A methionine on a helix, with a leucine one turn away and charged residues around it, marks the site where this antibody Fv meets its target, a DUF3606 domain-containing protein from Polaromonas. Every structure and outcome here is a model's prediction, untested by experiment.

Target sequence: MQSNPPNFLPNVHAPSNEPININEPASVNYWLAALRCSELELRMAVAEVGTGARDVGTELGRAV

Starting Fv, numbered sequentially along each chain: VH: EVQLVESGAEVVKPGASVKMSCKASGYTFTSYTMHWIKQTPGQGLEWIGAIVPAFDFTSYTQKFKVKATLTSDKSSSTAYMQLSSLTSEDSAVYFCARLRGVLNTEFLYWGQGTSVTVSS VL: DIVMTQSPASLTVSLGQRATISCRASKSVIRFGIDRLHWYQQRPGQPPKLLIYLASKLLSGVPARFNGSGSGTDFTLNIHPVEEEDAATYYCQHTGGDHFTFGSGTKLEIK

Here is the predicted structure of the unmutated complex.
Amino acid sequence: MQSNPPNFLPNVHAPSNEPININEPASVNYWLAALRCSELELRMAVAEVGTGARDVGTELGRAV
Amino acid sequence: EVQLVESGAEVVKPGASVKMSCKASGYTFTSYTMHWIKQTPGQGLEWIGAIVPAFDFTSYTQKFKVKATLTSDKSSSTAYMQLSSLTSEDSAVYFCARLRGVLNTEFLYWGQGTSVTVSS
Amino acid sequence: DIVMTQSPASLTVSLGQRATISCRASKSVIRFGIDRLHWYQQRPGQPPKLLIYLASKLLSGVPARFNGSGSGTDFTLNIHPVEEEDAATYYCQHTGGDHFTFGSGTKLEIK
Repeated sequence: MQSNPPNFLPNVHAPSNEPININEPASVNYWLAALRCSELELRMAVAEVGTGARDVGTELGRAV
Repeated sequence: EVQLVESGAEVVKPGASVKMSCKASGYTFTSYTMHWIKQTPGQGLEWIGAIVPAFDFTSYTQKFKVKATLTSDKSSSTAYMQLSSLTSEDSAVYFCARLRGVLNTEFLYWGQGTSVTVSS
Repeated sequence: DIVMTQSPASLTVSLGQRATISCRASKSVIRFGIDRLHWYQQRPGQPPKLLIYLASKLLSGVPARFNGSGSGTDFTLNIHPVEEEDAATYYCQHTGGDHFTFGSGTKLEIK
């Protein structure tokens, strides 16, 4: 299935927990757009909950 | 319990550098970000920037990009901030602080502050 | 670039009365559907202490006489009834952008 073009609306409920590669600029840029977050926010989230994309998206959307 | 203990007060001359520390305990150091905040005598809190020790990643406000350098030592669970080319405008109390968690962005844990006085 | 305007810069309130402190942001501080605005108390010689997070949520252990309200760009901290120990400086803080910006502070004195 073709994903939506990168209009980059967040998908904080990603169906898979695929790993985010914080050492690869393309992976970082993809997830900054997909999650609508800053690089600091992405790296803080990965440090706190690991590289799983679903876990990171959930943490970034957590209230309280 | 989470504790942040900062190094002691500094009196330094204009043009010098100073390096202060923030020793963390009570949590996994590499799982959280360390933040630094400047407080000018009498008033005002300014966020300087942050370090993510797990990745040695730093982010600064534009005002502090040249003035401040953030580092950390994972083996001692200690974060550092160095201030360069000091002027009287750098006289302040400097806090290290940690958020409760990512994007809940309130600073729940604070060090006691390091006072820096730049005096000729 | 979100500018925080906190008012008044200082106020003096009699014991038992109400203190009202305003914090206004130049742009909405809502991020991911949540008001990212926090209030801190700071006594001289001490670090800031969190009172209220996410605009209106009282941190456990903070007295119920502290109340936060507002949304988007306009926020209020109320202290009622004011007690002697409330003499301090109060700061709002937003995290609705890339940086963590504090208001300029409000000094509360008890008369």

At the outset, heavy-chain residues cover the target's L40, R43, M44 and E48, while the light chain reaches target R36, E41 and V64. Each candidate is compared with the working design, the best so far.

The first candidate changes F to P at heavy-chain position 55 in CDR-H2, where the ring rests against target I22, R43, V46 and A47. This is expected to reduce affinity sharply, and no reliable pose emerges. Proline probably cannot cover this largely hydrophobic patch, and may distort the loop.

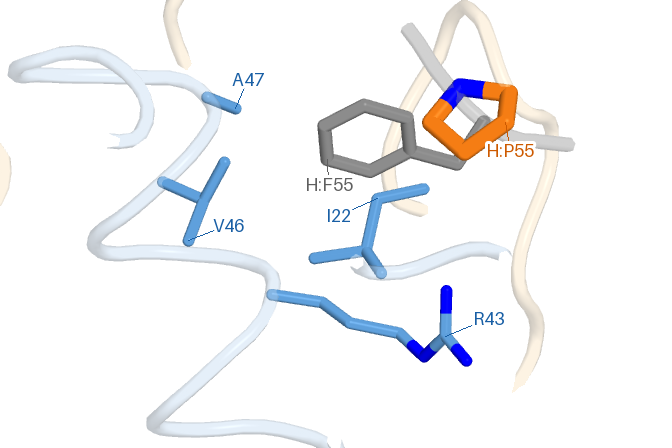
Heavy-chain F to P at position 55, overlaid on the earlier pose by target I22, R43, V46 and A47, with the old side chain gray, the new orange and the target blue. Throughout, dashed lines are the polar contacts of just the one model drawn; some don't hold up in repeat predictions, and the text doesn't count them.

In CDR-H1, heavy-chain T33 lies against target M44. Mutating T to P at position 33 is expected to hurt badly, leaving the binding mode uncertain. Proline removes a hydroxyl and a backbone NH, either of which might support the loop.

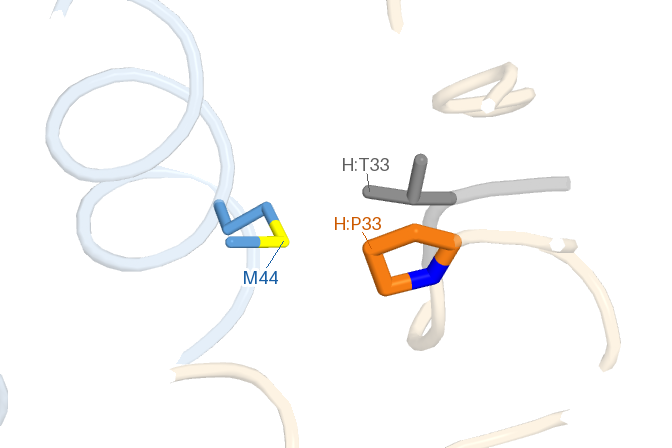
Heavy-chain T to P at position 33, beside target M44.

Next comes F to I at light-chain position 32, a CDR-L1 residue that only grazes target L35, R36 and L60. The modelled interface deteriorates severely, with no dependable pose. Such faint contacts do not explain the loss.

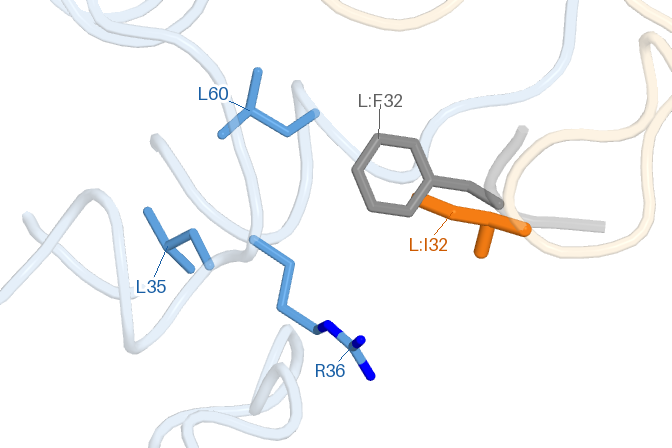
Light-chain F to I at position 32, overlaid on the earlier pose near target L35, R36 and L60.

Heavy-chain S31, in CDR-H1, brushes target A47 and E48. Changing S to A at position 31 is predicted to diminish binding greatly, and the Fv cannot be placed with confidence. A polar group may matter here, though the contacts offer little evidence.

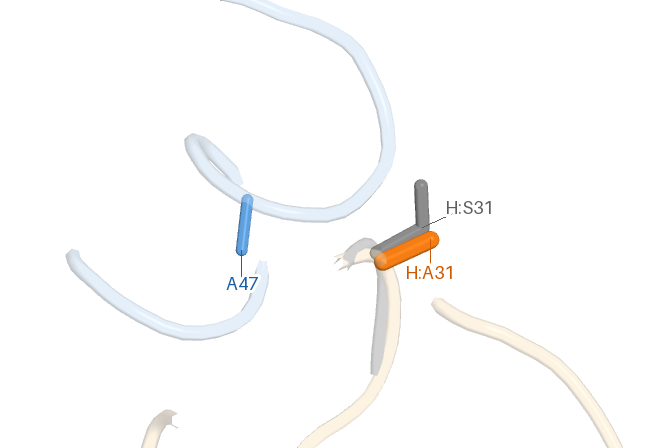
Heavy-chain S to A at position 31, overlaid on the earlier pose near target A47.

Another candidate swaps F to I at heavy-chain position 57, whose CDR-H2 ring spans target E39, L40 and R43. A large reduction in affinity is expected, with no trustworthy pose. A flat ring probably covers the leucine and the stems of its charged neighbours better than a branched chain can.

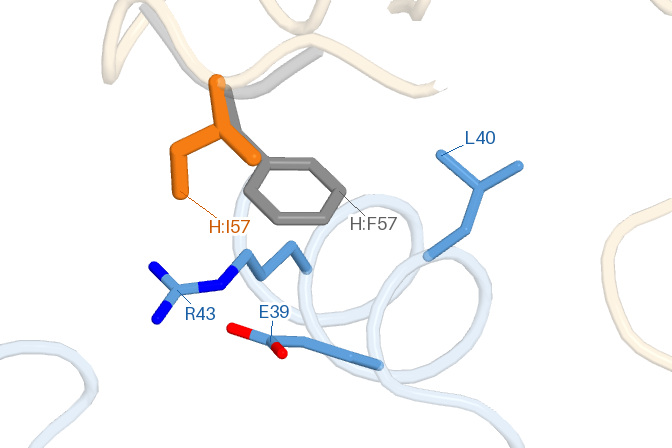
Heavy-chain F to I at position 57, overlaid on the earlier pose by target E39, L40 and R43.

Two mutations arrive together: V to I at heavy-chain position 52, which touches target R43 from CDR-H2, and H to P at light-chain position 99, a CDR-L3 residue with no lasting target contact. The pair is expected to hurt. Heavy-chain I52 reaches target L40 and M44 as well as R43, while the proline stays out of contact. Added contacts evidently need not mean a better fit, but neither mutation can be blamed alone.

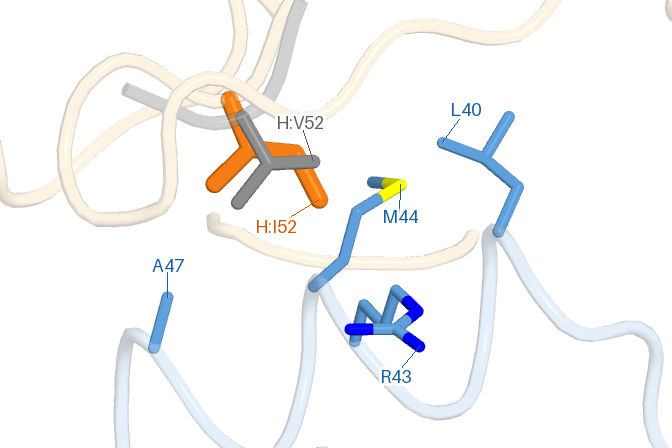
Heavy-chain V to I at position 52, with target L40, R43, M44 and A47.

Light-chain R31, in CDR-L1, forms a salt bridge with target E41 and a hydrogen bond to the backbone of target R36. Mutating R to G at position 31 is expected to enhance affinity. Glycine makes no persistent contact, but heavy-chain V102 now meets target L60 and light-chain D98 meets target L40, although light-chain R36 comes near the like-charged target R62. Removing the long side chain may let the Fv settle better, outweighing the lost bonds. This becomes the working design.

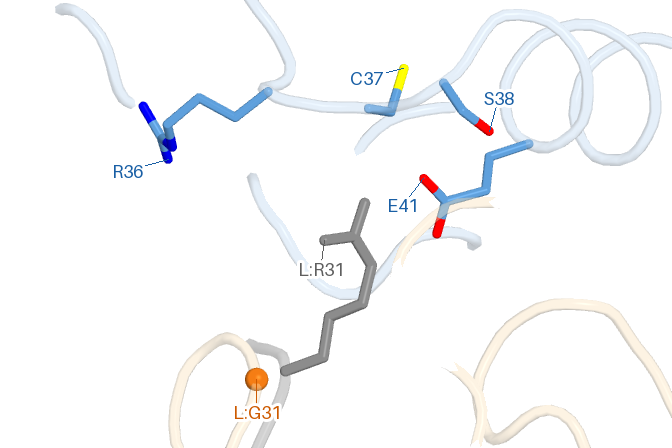
Light-chain R to G at position 31, with target R36, C37, S38 and E41.

Back in CDR-H2, the mutation is V to T at heavy-chain position 52, against target R43. The modelled interface deteriorates markedly, and no credible pose remains. Threonine has nearly valine's shape, so the likely trouble is a hydroxyl in hydrophobic surroundings.

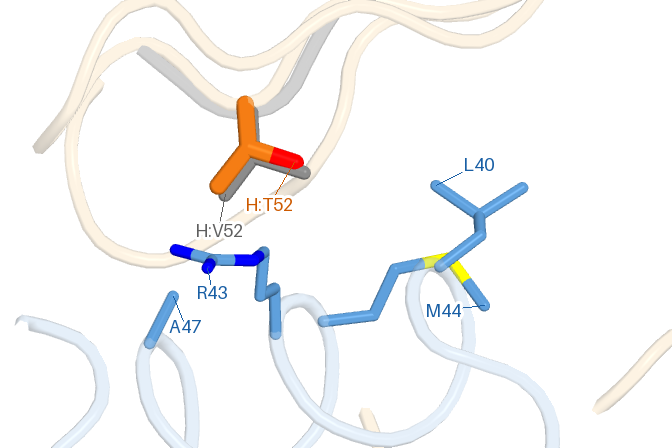
Heavy-chain V to T at position 52, overlaid on the earlier pose near target L40, R43, M44 and A47.

The serine skimming target A47 and E48 is tested again, with S to K at heavy-chain position 31. This is predicted to boost binding. The lysine lies along target E48, and light-chain G97 gains a backbone hydrogen bond to target E41. Length and positive charge plausibly suit the glutamate, although no salt bridge appears. The working design keeps the lysine.

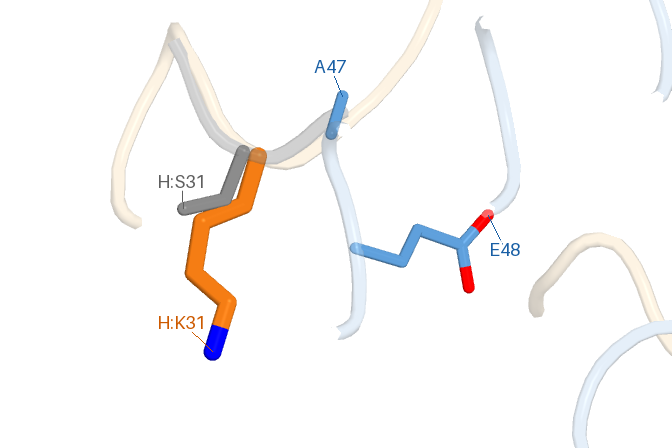
Heavy-chain S to K at position 31, with target A47 and E48.

The following candidate changes G to K at light-chain position 97, the CDR-L3 residue now bonded through its backbone to target E41. Predicted affinity is essentially unchanged. Lysine touches target C37 and E41, and its backbone bonds to target S38 instead. One set of interactions seems to replace another, and glycine stays.

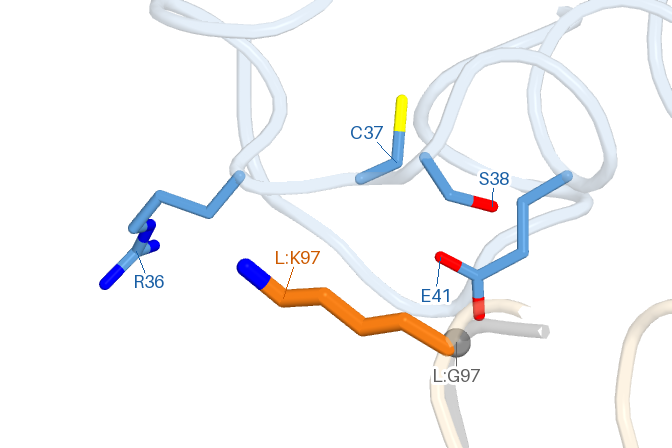
Light-chain G to K at position 97, with target R36, C37, S38 and E41.

By now, light-chain F32 leans on target R36 and R62. With F to Q at position 32, the modelled interface holds about level, and the mutation is not kept. Glutamine retains only the R62 contact. The ring thus seems dispensable in this working design, although isoleucine fared badly in the starting one.

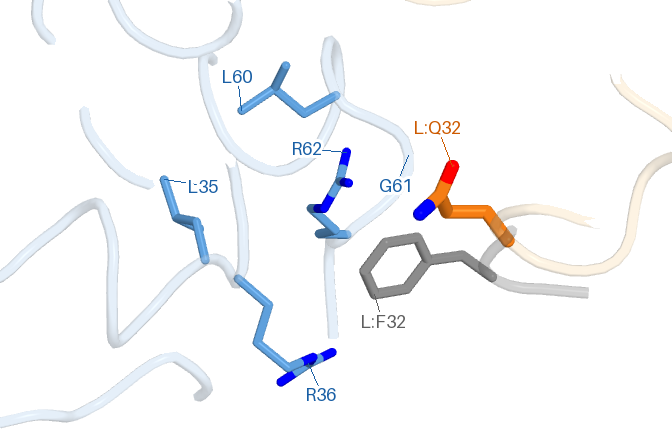
Light-chain F to Q at position 32, with target L35, R36, L60, G61 and R62.

A heavy-chain pair follows: A to P at position 50, which grazes target L40, and F to L at position 57, which covers target E39, L40 and R43. Together they are expected to hurt severely, leaving the pose unresolved. Losing the ring could be responsible, but so could a proline straining the start of CDR-H2.

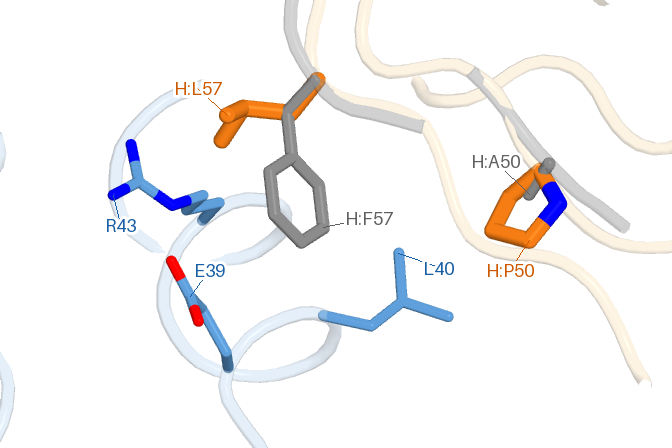
Heavy-chain F to L at position 57 and A to P at position 50, overlaid on the earlier pose by target E39, L40 and R43.

Light-chain R36, in CDR-L1, sits near target R62, positive beside positive. Changing R to F at position 36 is predicted to diminish binding greatly. The phenylalanine finds no stable partner and the pose shifts, parting heavy-chain L99 from target M44 and heavy-chain V102 from target E48. The arginine may help orient the Fv despite the apparent repulsion.

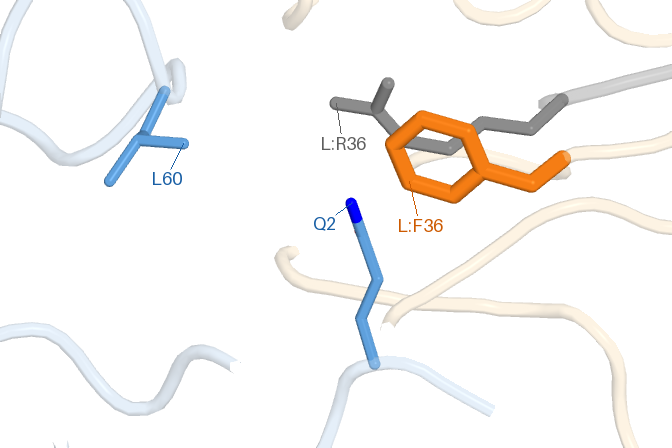
Light-chain R to F at position 36, with target Q2 and L60.

Next is K to F at heavy-chain position 31, where lysine rests on target E48. Affinity is expected to fall steeply. The ring only skims target A47 and E48, and heavy-chain V102 no longer nestles against E48. With alanine also faring poorly, this acidic edge appears to prefer a polar or positive neighbour.

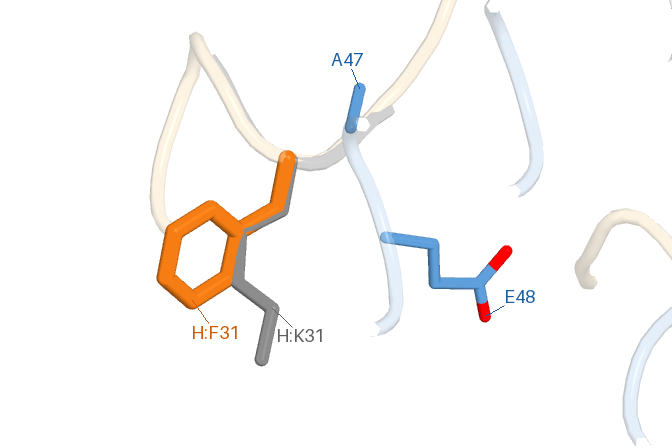
Heavy-chain K to F at position 31, with target A47 and E48.

Another heavy-chain pair combines T to R at position 30, a CDR-H1 residue brushing target A47, with V to I at position 52, against target R43. The modelled interface deteriorates badly. Arginine finds no lasting contact, while isoleucine again adds target L40 and M44. The pose shifts, gaining contacts at target L60 and E41 but pulling heavy-chain K31 and Y32 off target E48, and heavy-chain L99 off target M44. Crowding by isoleucine would fit both candidates containing it, though it is never tested alone.

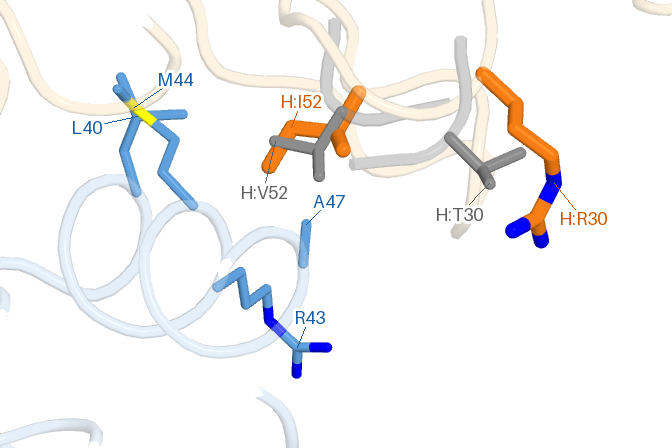
Heavy-chain V to I at position 52 and T to R at position 30, with target L40, R43, M44 and A47.

The ring over target E39, L40 and R43 is replaced again, by F to S at heavy-chain position 57. This is expected to reduce affinity drastically, and no convincing pose forms. Serine presumably leaves bare the surface that phenylalanine covers.

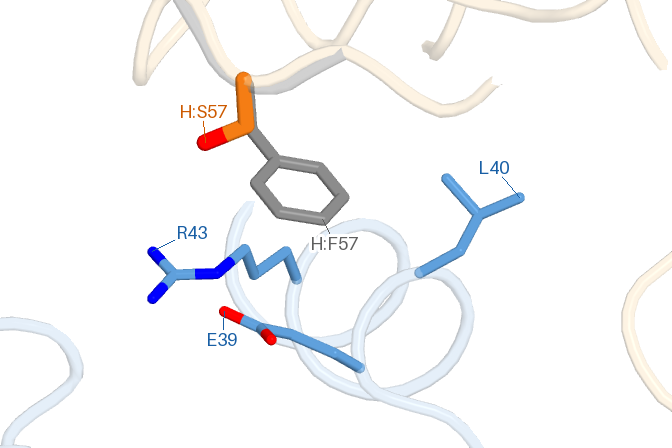
Heavy-chain F to S at position 57, overlaid on the earlier pose by target E39, L40 and R43.

In CDR-H3, one candidate joins L to M at heavy-chain position 99, which touches target M44, with L to G at heavy-chain position 103, which lightly meets target T58 through G61. The combination is predicted to boost binding. Methionine keeps the M44 contact, glycine forms a backbone-to-backbone hydrogen bond with target A63, and heavy-chain N104 now touches A63 and bonds to the backbone of target V64. Light-chain F32 trades target R36 and R62 for L60, and heavy-chain V52 leaves target R43. Glycine may let the loop approach the target's tail, but the credit cannot be divided. Both mutations are kept.

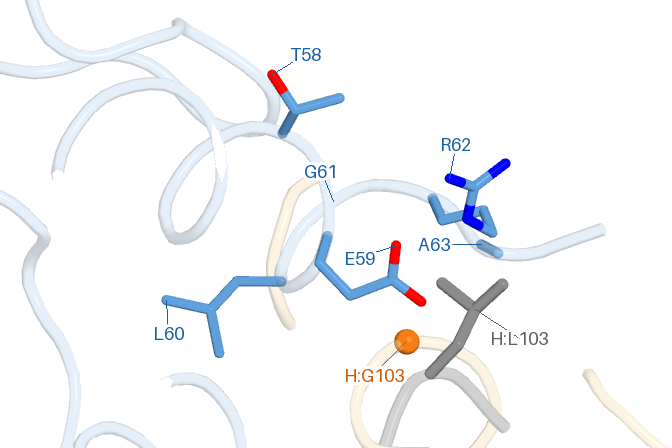
Heavy-chain L to G at position 103, with target T58 through A63.

This is the best design overall, carrying light-chain G31 and heavy-chain K31, M99 and G103. Its interface is confidently modelled, and it is expected to bind far better than the starting Fv.

Final sequence: VH: EVQLVESGAEVVKPGASVKMSCKASGYTFTKYTMHWIKQTPGQGLEWIGAIVPAFDFTSYTQKFKVKATLTSDKSSSTAYMQLSSLTSEDSAVYFCARMRGVGNTEFLYWGQGTSVTVSS VL: DIVMTQSPASLTVSLGQRATISCRASKSVIGFGIDRLHWYQQRPGQPPKLLIYLASKLLSGVPARFNGSGSGTDFTLNIHPVEEEDAATYYCQHTGGDHFTFGSGTKLEIK

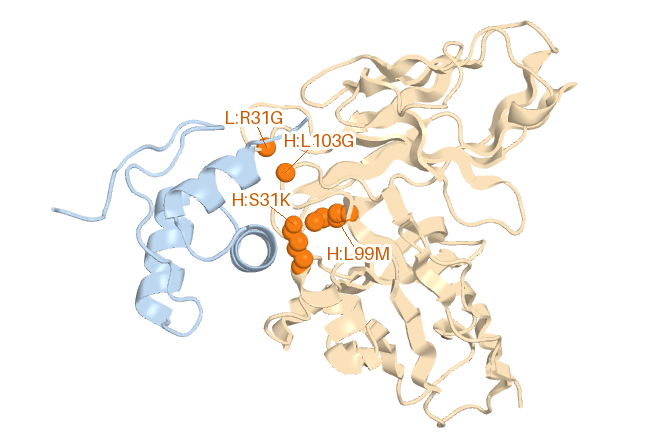
The final complex, with the target pale blue, the binder pale orange and side chains that differ from the start as orange spheres.

For this target, the predictions favor hydrophobic and aromatic cover along the helix bearing L40, R43 and M44. That means phenylalanines at heavy-chain positions 55 and 57, valine at 52, and heavy-chain T33, M99 and V102 around target M44. Target E48 suits lysine at heavy-chain position 31, alongside heavy-chain Y32 and a backbone bond from V102. At the edges, they favor glycine at light-chain position 31 and, paired with heavy-chain M99, at heavy-chain position 103, with backbone hydrogen bonds reaching target S38, E41, A63 and V64.

They disfavor proline at heavy-chain positions 33 and 55, loss of either CDR-H2 ring, threonine and possibly isoleucine at heavy-chain 52, nonpolar residues at heavy-chain 31, and phenylalanine in place of light-chain R36. Throughout, the fit of the whole Fv appears to matter more than any single salt bridge or added contact.